Side-chain changes in a minibinder designed against a DUF3037 domain-containing protein

The target is a DUF3037 domain-containing protein, with the sequence: MHANASFDYATLRVVPRVEREEFVNAGVILFCLERRYLKCRIALDEERVLALAPSLDVATIRQHLRAVELLCNGDAKGGPMAKLSQRERFHWLTAPRSTVLQTSPVRTGVCSKENGDCHDLDSRLGEIAAMMLGTK

The starting binder has the sequence: MSEFEEEREEFIEQFGKVTKDKKLQEFLYKLAEKHNSFRDFYFEAYILFIPSEGGSNEEILEFLFRFLKKYR

Modelled complex:
């Protein structure tokens, strides 16, 4: 009877040595068409990344992650890519790649209008980020 | 193999018309050599030219975006 809304999400992964397929989770991207929502939450554990790749330029990784955030937000600094629709930006950001920044496969979550979950996607993003990035 | 090599040659030719900054050219050409596909190269290059502080790299982002459209 009542329609639920769905959202898509994926973790951001830092893959210092692509050929080794080792990664550290560094964020979550969440997209919901019905709420016109595309945001990410970034949290880079530099100690874990450097444990995998001691010579990695972490400052460049931080810049990459900030750029993803700008693209999620549609910031003009992101150029013409940031002007695409939220769906196009989400699909571009989460497409499978062999680069230092990758994502998990896209997953779908569902929110119910009855409990207000669809209206507070910031809280859902935070919950997913806490689960995926760890509070150790 | 042959498709990526043809696109690399086209990129080099066209980017040489966009700027005469040899350090920038060498940087991008070396970055292109690190990747086995232009899809990966364009993603990393595009991300690198998004400024994290102030300023803008609009001309370079527009140029890269033209090549990205070939994969959409």
């Amino acid at each position: 009877m009542h329609a639920n809304a769905s959202f898509d999400y994926a973790t951001l992964r830092v893959v210092p040595r692509v050929e080794r397929e080792e990664f550290v989770n560094a964020g979550v991207i969440l997209f919901c068409l019905e709420r016109r929502y595309l945001k990410c939450r970034i949290a880079l554990d530099e100690e874990r990344v450097l444990a995998l790749a001691p010579s990695l330029d972490v400052a460049t990784i931080r810049q990459h992650l900030r750029a993803v955030e700008l693209l999620c937000n549609g910031d003009a600094k992101g150029g013409p890519m940031a002007k695409l629709s939220q769906r196009e930006r989400f699909h571009w950001l989460t497409a499978p790649r062999s680069t230092v920044l990758q994502t998990s496969p896209v997953r779908t979550g569902v929110c119910s209008k009855e409990n207000g979950d669809c209206h507070d996607l910031d809280s859902r993003l935070g919950e997913i980020a806490a689960m995926m990035l760890g509070t150790k | 193999m042959s498709e990526f090599e043809e696109e690399r040659e086209e990129f080099i030719e066209q980017f040489g018309k966009v700027t005469k900054d040899k350090k920038l050219q060498e940087f991008l050409y070396k970055l292109a050599e690190k990747h086995n596909s232009f899809r990966d190269f364009y993603f990393e290059a595009y991300i690198l030219f998004i400024p994290s502080e102030g300023g803008s790299n609009e001309e370079i982002l527009e140029f890269l975006f033209r090549f990205l459209k070939k994969y959409r």

All structures and outcomes described here are computed, and none has been tested by experiment.

Round 1 gives the starting binder glutamine in place of Phe43, histidine in place of Ser52, aspartate in place of Glu62 and methionine in place of Phe65. The calculation strongly disfavors this variant and finds no reliable pose. In the parent, the best design so far, Phe43 lies against target Trp92, Arg97 and Thr99, and Phe65 against Pro80, Met81 and Leu84. Removing both rings may cost too much nonpolar surface.

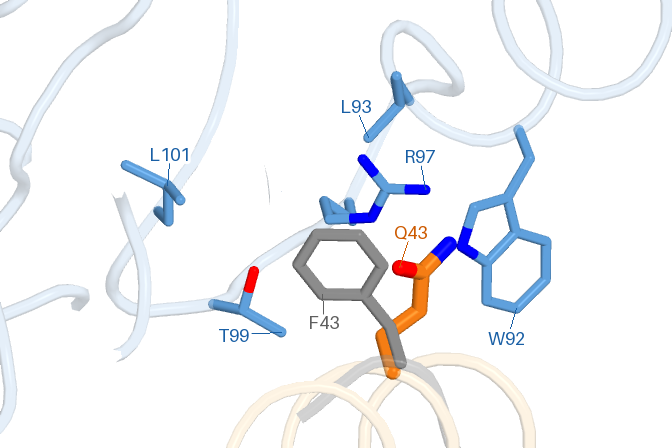
Glutamine in place of Phe43 near Trp92 and Arg97, with the old side chain gray, the new one orange and target residues blue. Only one of the repeated predictions is pictured each time, with dashes for its possible hydrogen bonds; the description keeps to bonds found in a majority of the models.

Round 2 introduces methionine in place of Phe43, lysine in place of Leu48, glutamine in place of Pro51 and tyrosine in place of Phe65. The modelled interface deteriorates. Met43 keeps only target Trp92, Tyr65 keeps only Pro80, and Lys48 leaves His64. A new hydrogen bond from Gln51 to the backbone of target Gln63 apparently cannot offset the thinner packing.

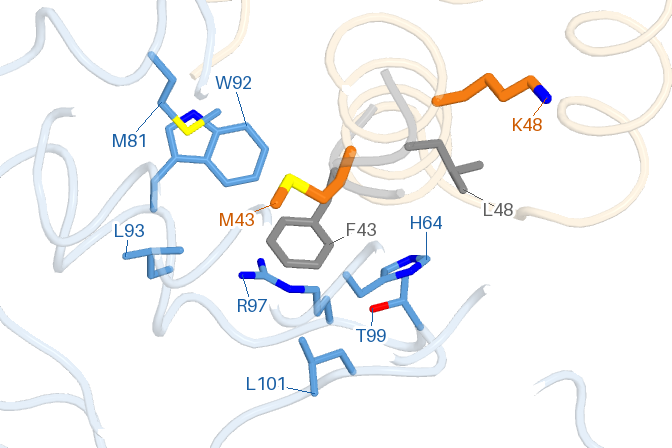
Methionine in place of Phe43 and lysine in place of Leu48, with target His64, Trp92 and Arg97.

Round 3 has asparagine in place of His35, leucine in place of Phe63 and glutamine in place of Arg72. The prediction is essentially unchanged, and the parent stays. Binder positions 35 and 63 have little or no contact with the target. Gln72 gives up the arginine's contact with target Trp92, which seems dispensable here.

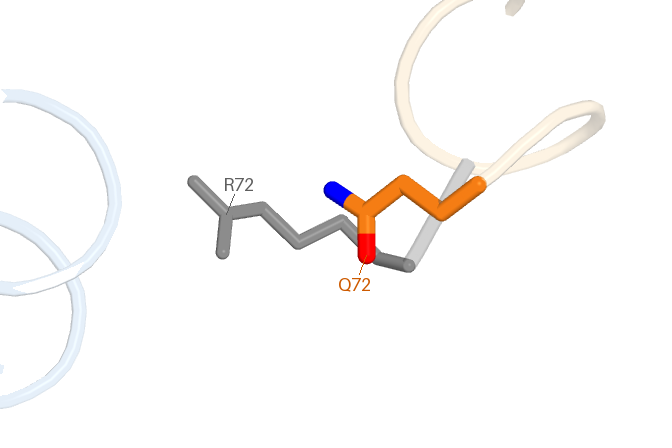
Glutamine in place of Arg72, with the old binder laid onto the new pose and no target residue near enough to draw.

Round 4 pairs glutamine in place of Leu48 with glutamine in place of Arg72. The calculation rates the variant level with the parent, which is retained. Gln48 trades packing on target His64 for a hydrogen bond to it, and its backbone bonds to Gln63, while Gln72 again leaves Trp92. The polar contacts may roughly balance the lost packing.

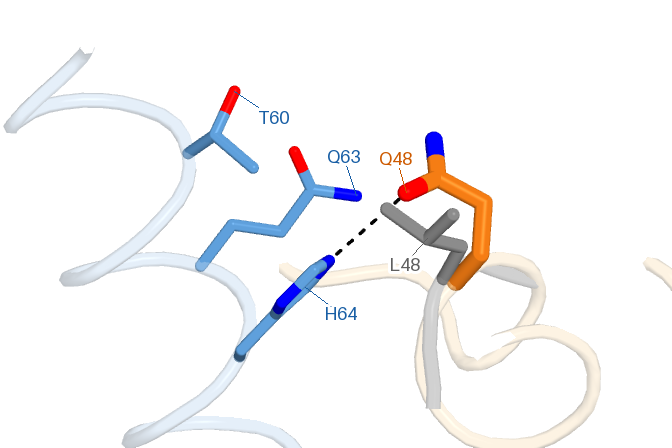
Glutamine in place of Leu48, with target Thr60, Gln63 and His64.

Round 5 brings histidine in place of Phe43, aspartate in place of Glu44 and alanine in place of Arg72. The result is a poorer predicted binder. His43 still meets target Trp92 and hydrogen-bonds to Arg97, but loses Thr99, which Asp44 now touches. Ala72 does not reach Trp92. Since that contact seemed expendable earlier, the smaller, more polar ring at 43 is a plausible cause.

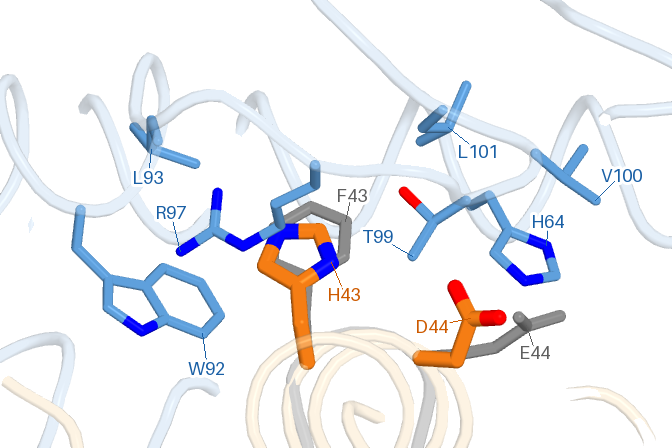
Histidine in place of Phe43 and aspartate in place of Glu44, with target Trp92, Arg97 and Thr99.

Round 6 uses glutamine in place of Glu7, valine in place of Pro51 and glutamine in place of Arg72. The modelled interface is about as good as before, so the parent remains. Val51 rests on target Gln63 and Ala67, whereas the proline touched Lys77. Gln72 loses Trp92, and binder position 7 stays out of the interface.

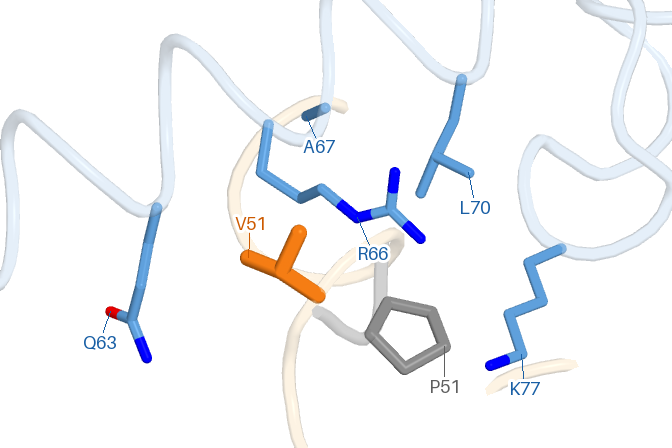
Valine in place of Pro51, with target Gln63, Ala67 and Lys77.

Round 7 combines leucine in place of Tyr42 with serine in place of Glu44. This variant is favored by the calculation and becomes the parent. Position 42 has no lasting target contact before or after, and position 44 only grazes the target. Nearby, binder Phe43 shifts from Trp92 and Thr99 toward Met81, Tyr46 gains Pro80 but loses Trp92, and Asp40 gains Arg97. The helix may sit differently, but the contacts do not explain the gain.

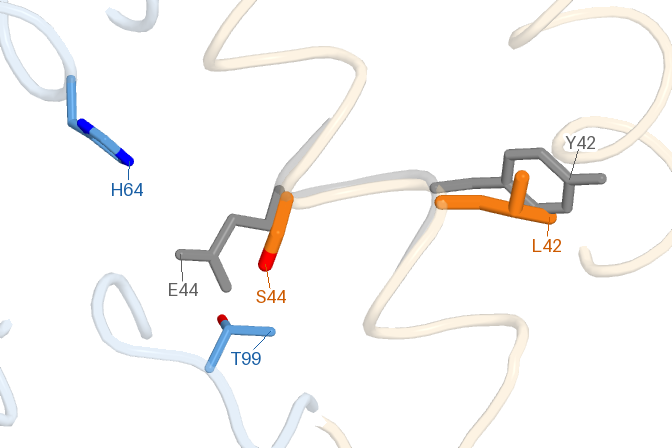
Serine in place of Glu44 and leucine in place of Tyr42, with target His64 and Thr99.

Round 8 sets proline in place of Tyr46 and alanine in place of Leu68. Predicted binding is far poorer, with no dependable pose. The parent's Tyr46 hydrogen-bonds to the backbone of target Gly78 and Met81, and its Leu68 leans on Trp92. Proline cannot make those bonds and tends to distort a helix, while alanine offers little packing surface.

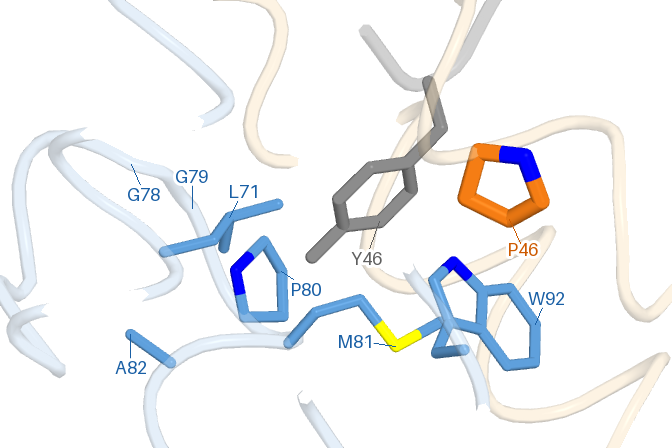
Proline in place of Tyr46, with target Gly78, Pro80 and Met81.

Round 9 installs leucine in place of Phe15, tryptophan in place of Phe43, leucine in place of Ile47 and valine in place of Pro51. The modelled interface improves, and these changes are carried forward. Trp43 keeps target Met81 and Arg97 and also reaches Trp92 and Leu93. Val51 lies on Gln63, Arg66 and Ala67, Leu47 retains His64 and Ala67, and Leu15 makes no contact. The larger ring probably fills its nonpolar site better, though its contribution is not isolated.

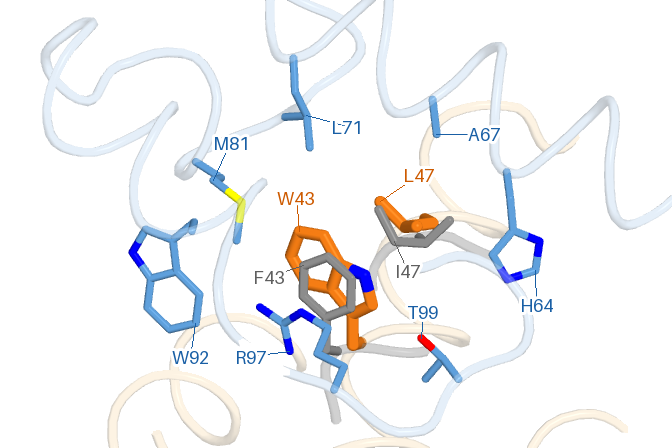
Tryptophan in place of Phe43 and leucine in place of Ile47, with target His64, Ala67, Met81 and Trp92.

Round 10 puts arginine in place of Leu47, aspartate in place of Glu62 and glutamate in place of Lys69. The variant is a better predicted binder and takes over as parent. Arg47 preserves the packing on target His64 and Ala67 while adding hydrogen bonds to His64, Thr99 and the backbone of Leu101. Its long stem and polar tip appear to suit this mixed surface. Binder Arg39 also gains packing and a backbone hydrogen bond with target Arg97, whereas Asp62 and Glu69 only brush the target.

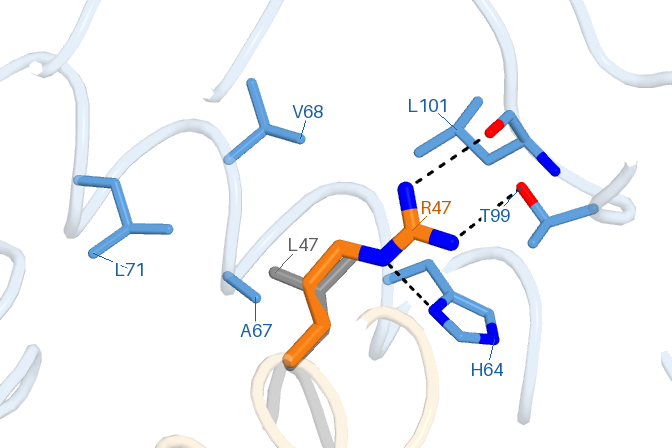
Arginine in place of Leu47, with target His64, Ala67, Thr99 and Leu101.

Round 11 has aspartate in place of Arg39, threonine in place of Ser44, tryptophan in place of Tyr46 and isoleucine in place of Leu48. The modelled interface deteriorates sharply. Asp39 forms a salt bridge with target Arg97 but drops the arginine's bond to the Pro96 backbone. Trp46 covers target Gly78 through Met81 without the tyrosine's hydrogen bonds, Ile48 hardly reaches His64, and binder Arg47 loses its bonds to Thr99 and Leu101. Complementary charge and added bulk seem unable to make up for these losses.

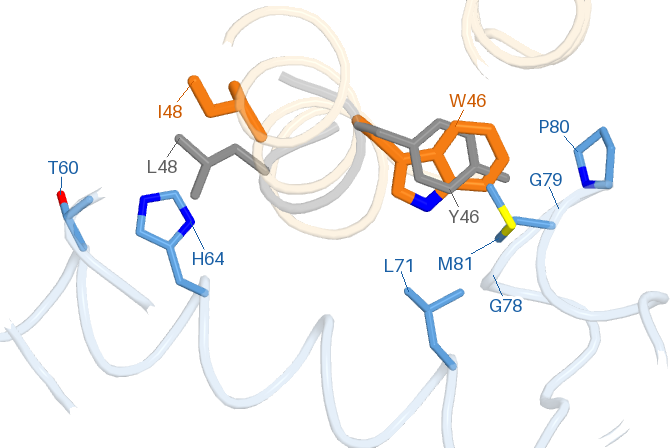
Tryptophan in place of Tyr46 and isoleucine in place of Leu48, with target His64, Gly78 and Met81.

Round 12 introduces histidine in place of Arg39, valine in place of Leu48 and isoleucine in place of Arg72. It is heavily disfavored by the calculation. His39 only skims target Arg97, and Val48 loses most of the leucine's packing on Thr60, Gln63 and His64. Binder Arg47 again releases Thr99 and Leu101. Ile72 adds Leu84 to its Trp92 contact, but the shorter side chains at 39 and 48 probably matter more.

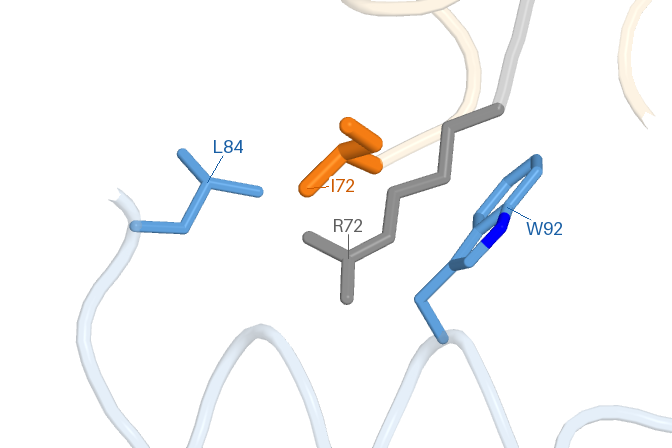
Isoleucine in place of Arg72, with the old binder laid onto the new pose and target Leu84 and Trp92 drawn.

Round 13 takes proline in place of Leu48, arginine in place of Leu68 and lysine in place of Glu69. The variant is a much poorer predicted binder and cannot be placed with confidence. Proline may disrupt the helix where the leucine met target Thr60, Gln63 and His64, and Arg68 puts a charge where leucine packed against Trp92.

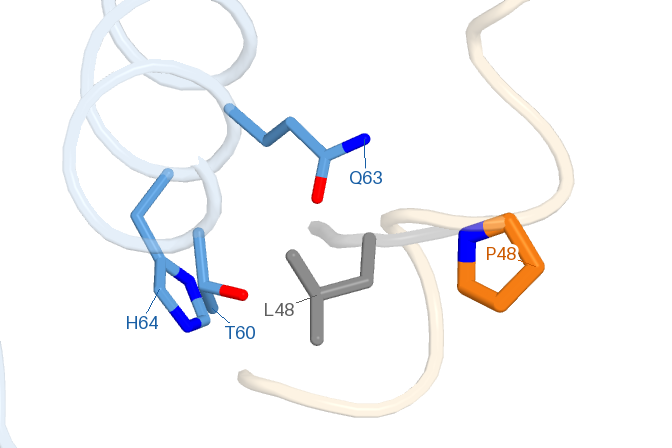
Proline in place of Leu48, laid onto the earlier design's pose, with target Thr60, Gln63 and His64.

Round 14 combines glutamate in place of Asp62, isoleucine in place of Glu69 and tyrosine in place of Arg72. The calculation disfavors it by a wide margin. Positions 62 and 69 remain peripheral. Tyr72 keeps target Trp92 and now packs against and hydrogen-bonds to Arg97, while binder Arg39 loses its bonds to Pro96 and Arg97. The tyrosine may be displacing a more useful interaction with this target loop.

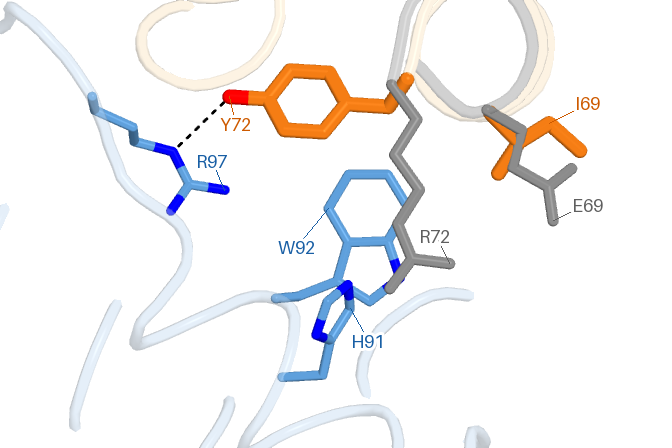
Tyrosine in place of Arg72 and isoleucine in place of Glu69, with target His91, Trp92 and Arg97.

Round 15 uses glutamine in place of Leu48, lysine in place of Glu69 and glutamine in place of Arg72. The modelled interface deteriorates. Gln48 touches only target His64, without the hydrogen bonds seen in round 4. Gln72 holds Trp92, but binder Arg39 loses its packing and backbone bond with Arg97. The same glutamines were neutral earlier, perhaps because Leu48 then covered less of the target, although the charge reversal at 69 could also contribute.

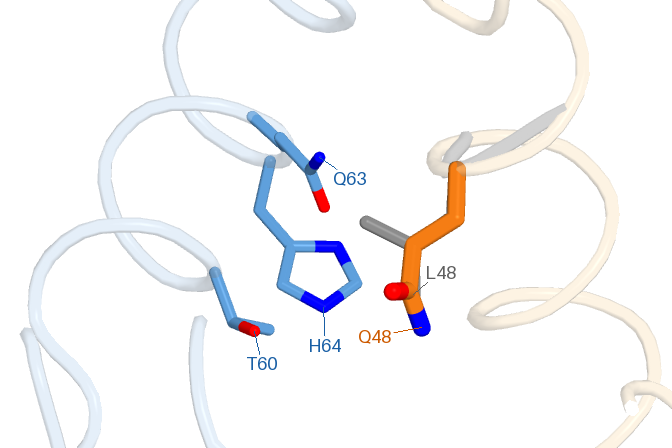
Glutamine in place of Leu48, shown beside target Thr60, Gln63 and His64.

Round 16 brings glycine in place of Ser44, leucine in place of Tyr46 and proline in place of Asp62. Predicted binding falls steeply, and no trustworthy pose emerges. Leucine lacks the hydroxyl with which Tyr46 can bond to the target backbone at Gly78 and Met81. Glycine and proline may also destabilize their helices, even at positions that scarcely meet the target.

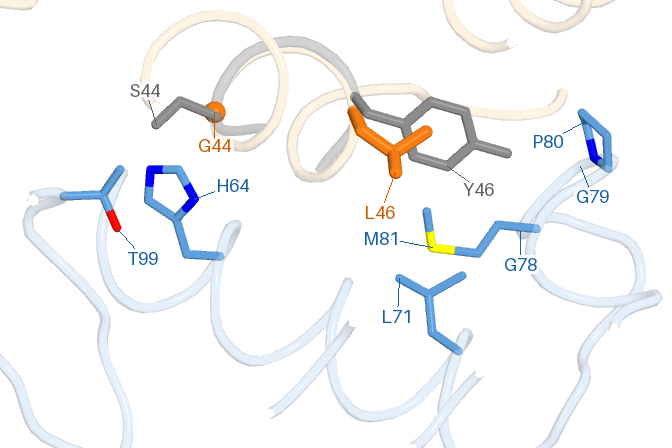
Leucine in place of Tyr46 and glycine in place of Ser44, laid onto the earlier design's pose, with target Gly78, Met81 and Thr99.

Round 17 pairs asparagine in place of Arg39 with histidine in place of Phe65. The outcome is a far poorer predicted binder. Asn39 hydrogen-bonds to target Arg97 but not to Pro96. Binder Asp40 gains a salt bridge with Arg97, yet Arg47 loses its bonds to Thr99 and Leu101, as in the other variants lacking Arg39. His65 still touches target Pro80 and Met81, though a polar ring may suit them less well.

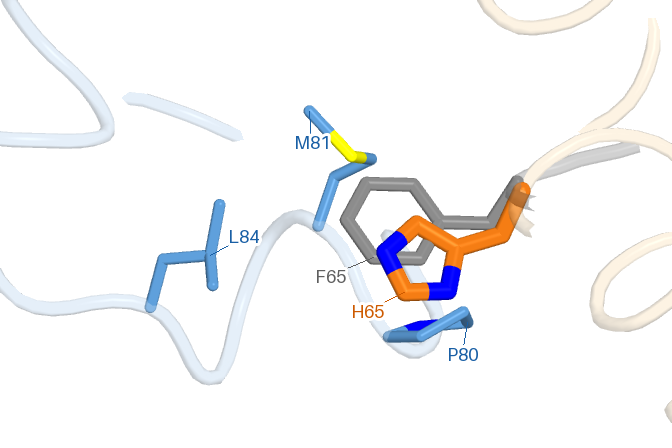
Histidine in place of Phe65, with target Pro80, Met81 and Leu84.

Round 18 sets glycine in place of Asp40, threonine in place of Arg47, serine in place of Leu48 and valine in place of Phe65. The modelled interface deteriorates greatly. Gly40 loses the hydrogen bond to the backbone of target Ser98, and Thr47 bonds to His64 but falls short of Thr99 and Leu101. Ser48 makes no stable contact, Val65 keeps only Pro80, and binder Arg39 lets go of Pro96 and Arg97. The smaller side chains probably leave the interface underfilled.

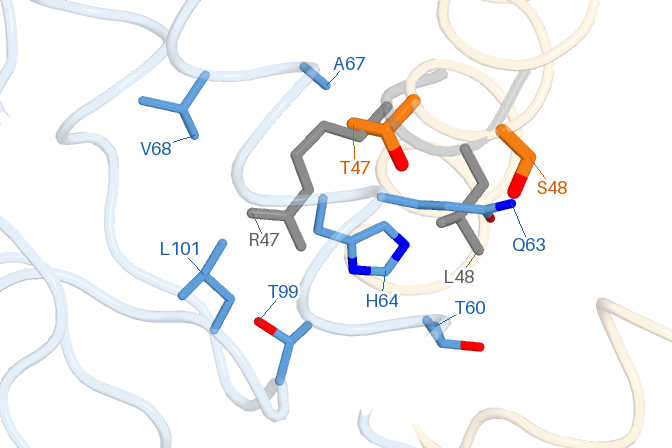
Threonine in place of Arg47 and serine in place of Leu48, with target His64, Thr99 and Leu101.

Round 19 has leucine in place of Tyr46 and isoleucine in place of Val51. The pair is strongly disfavored by the calculation, which yields no credible pose. Isoleucine only modestly enlarges a side chain lying on target Gln63, Arg66 and Ala67. Loss of the tyrosine's bonds to Gly78 and Met81 is the likelier cause, since every variant without it fares badly.

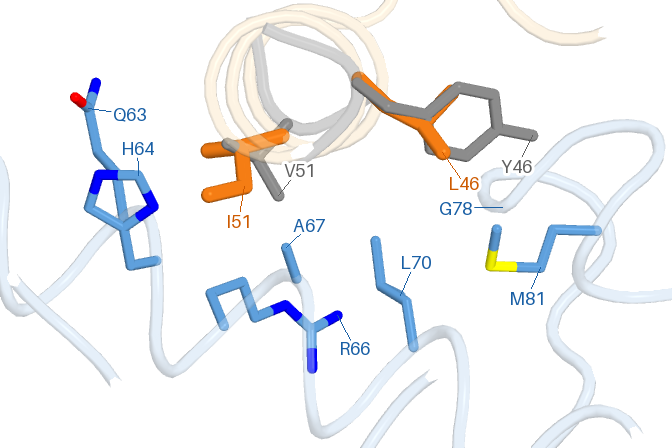
Leucine in place of Tyr46 and isoleucine in place of Val51, laid onto the earlier design's pose, with target Ala67, Gly78 and Met81.

The best design is the product of round 10, which also carries the changes from rounds 7 and 9. It is a far better predicted binder than the starting design, and its interface is modelled with confidence. Its sequence is: MSEFEEEREEFIEQLGKVTKDKKLQEFLYKLAEKHNSFRDFLWSAYRLFIVSEGGSNEEILDFLFRFLEKYR

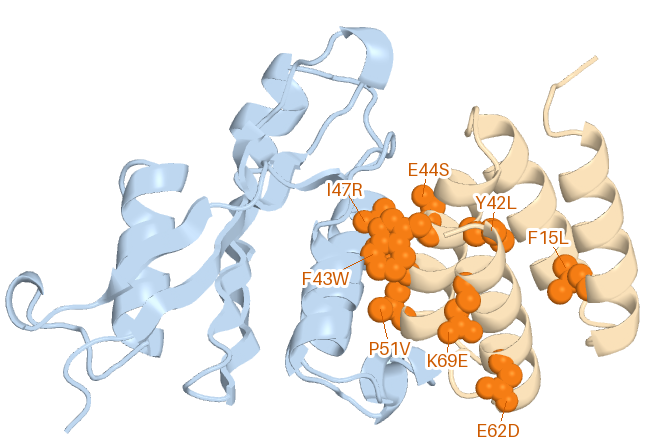
The final complex, with the target pale blue, the binder pale orange and side chains that differ from the start as orange spheres.

The predictions favor a binder whose third helix combines nonpolar packing with hydrogen bonds to the target backbone, although no change was tested alone. Binder position 43 suits a large aromatic, with tryptophan spanning target Leu71, Met81, Trp92, Leu93 and Arg97. Position 46 favors tyrosine for its bonds to Gly78 and Met81, and position 47 favors arginine, which links His64 to Thr99 and Leu101. Binder Arg39 and Asp40 hold the target loop from Pro96 to Thr99, despite the like charge of Arg97. Nonpolar Leu48, Ile50 and Val51 cover the target helix from Thr60 to Leu71. On the binder's fourth helix, Phe65 meets Pro80 and Met81, and Leu68 meets Trp92.

The predictions disfavor variants that remove Tyr46, shorten the side chain at 39 or 47, place smaller or more polar residues at 43 and 65, or introduce proline or glycine into the contacting helices. Once Leu48 packs broadly, variants that replace it are disfavored too. A new salt bridge or hydrogen bond to target Arg97 is best avoided when it comes at the expense of the contacts made by binder Arg39.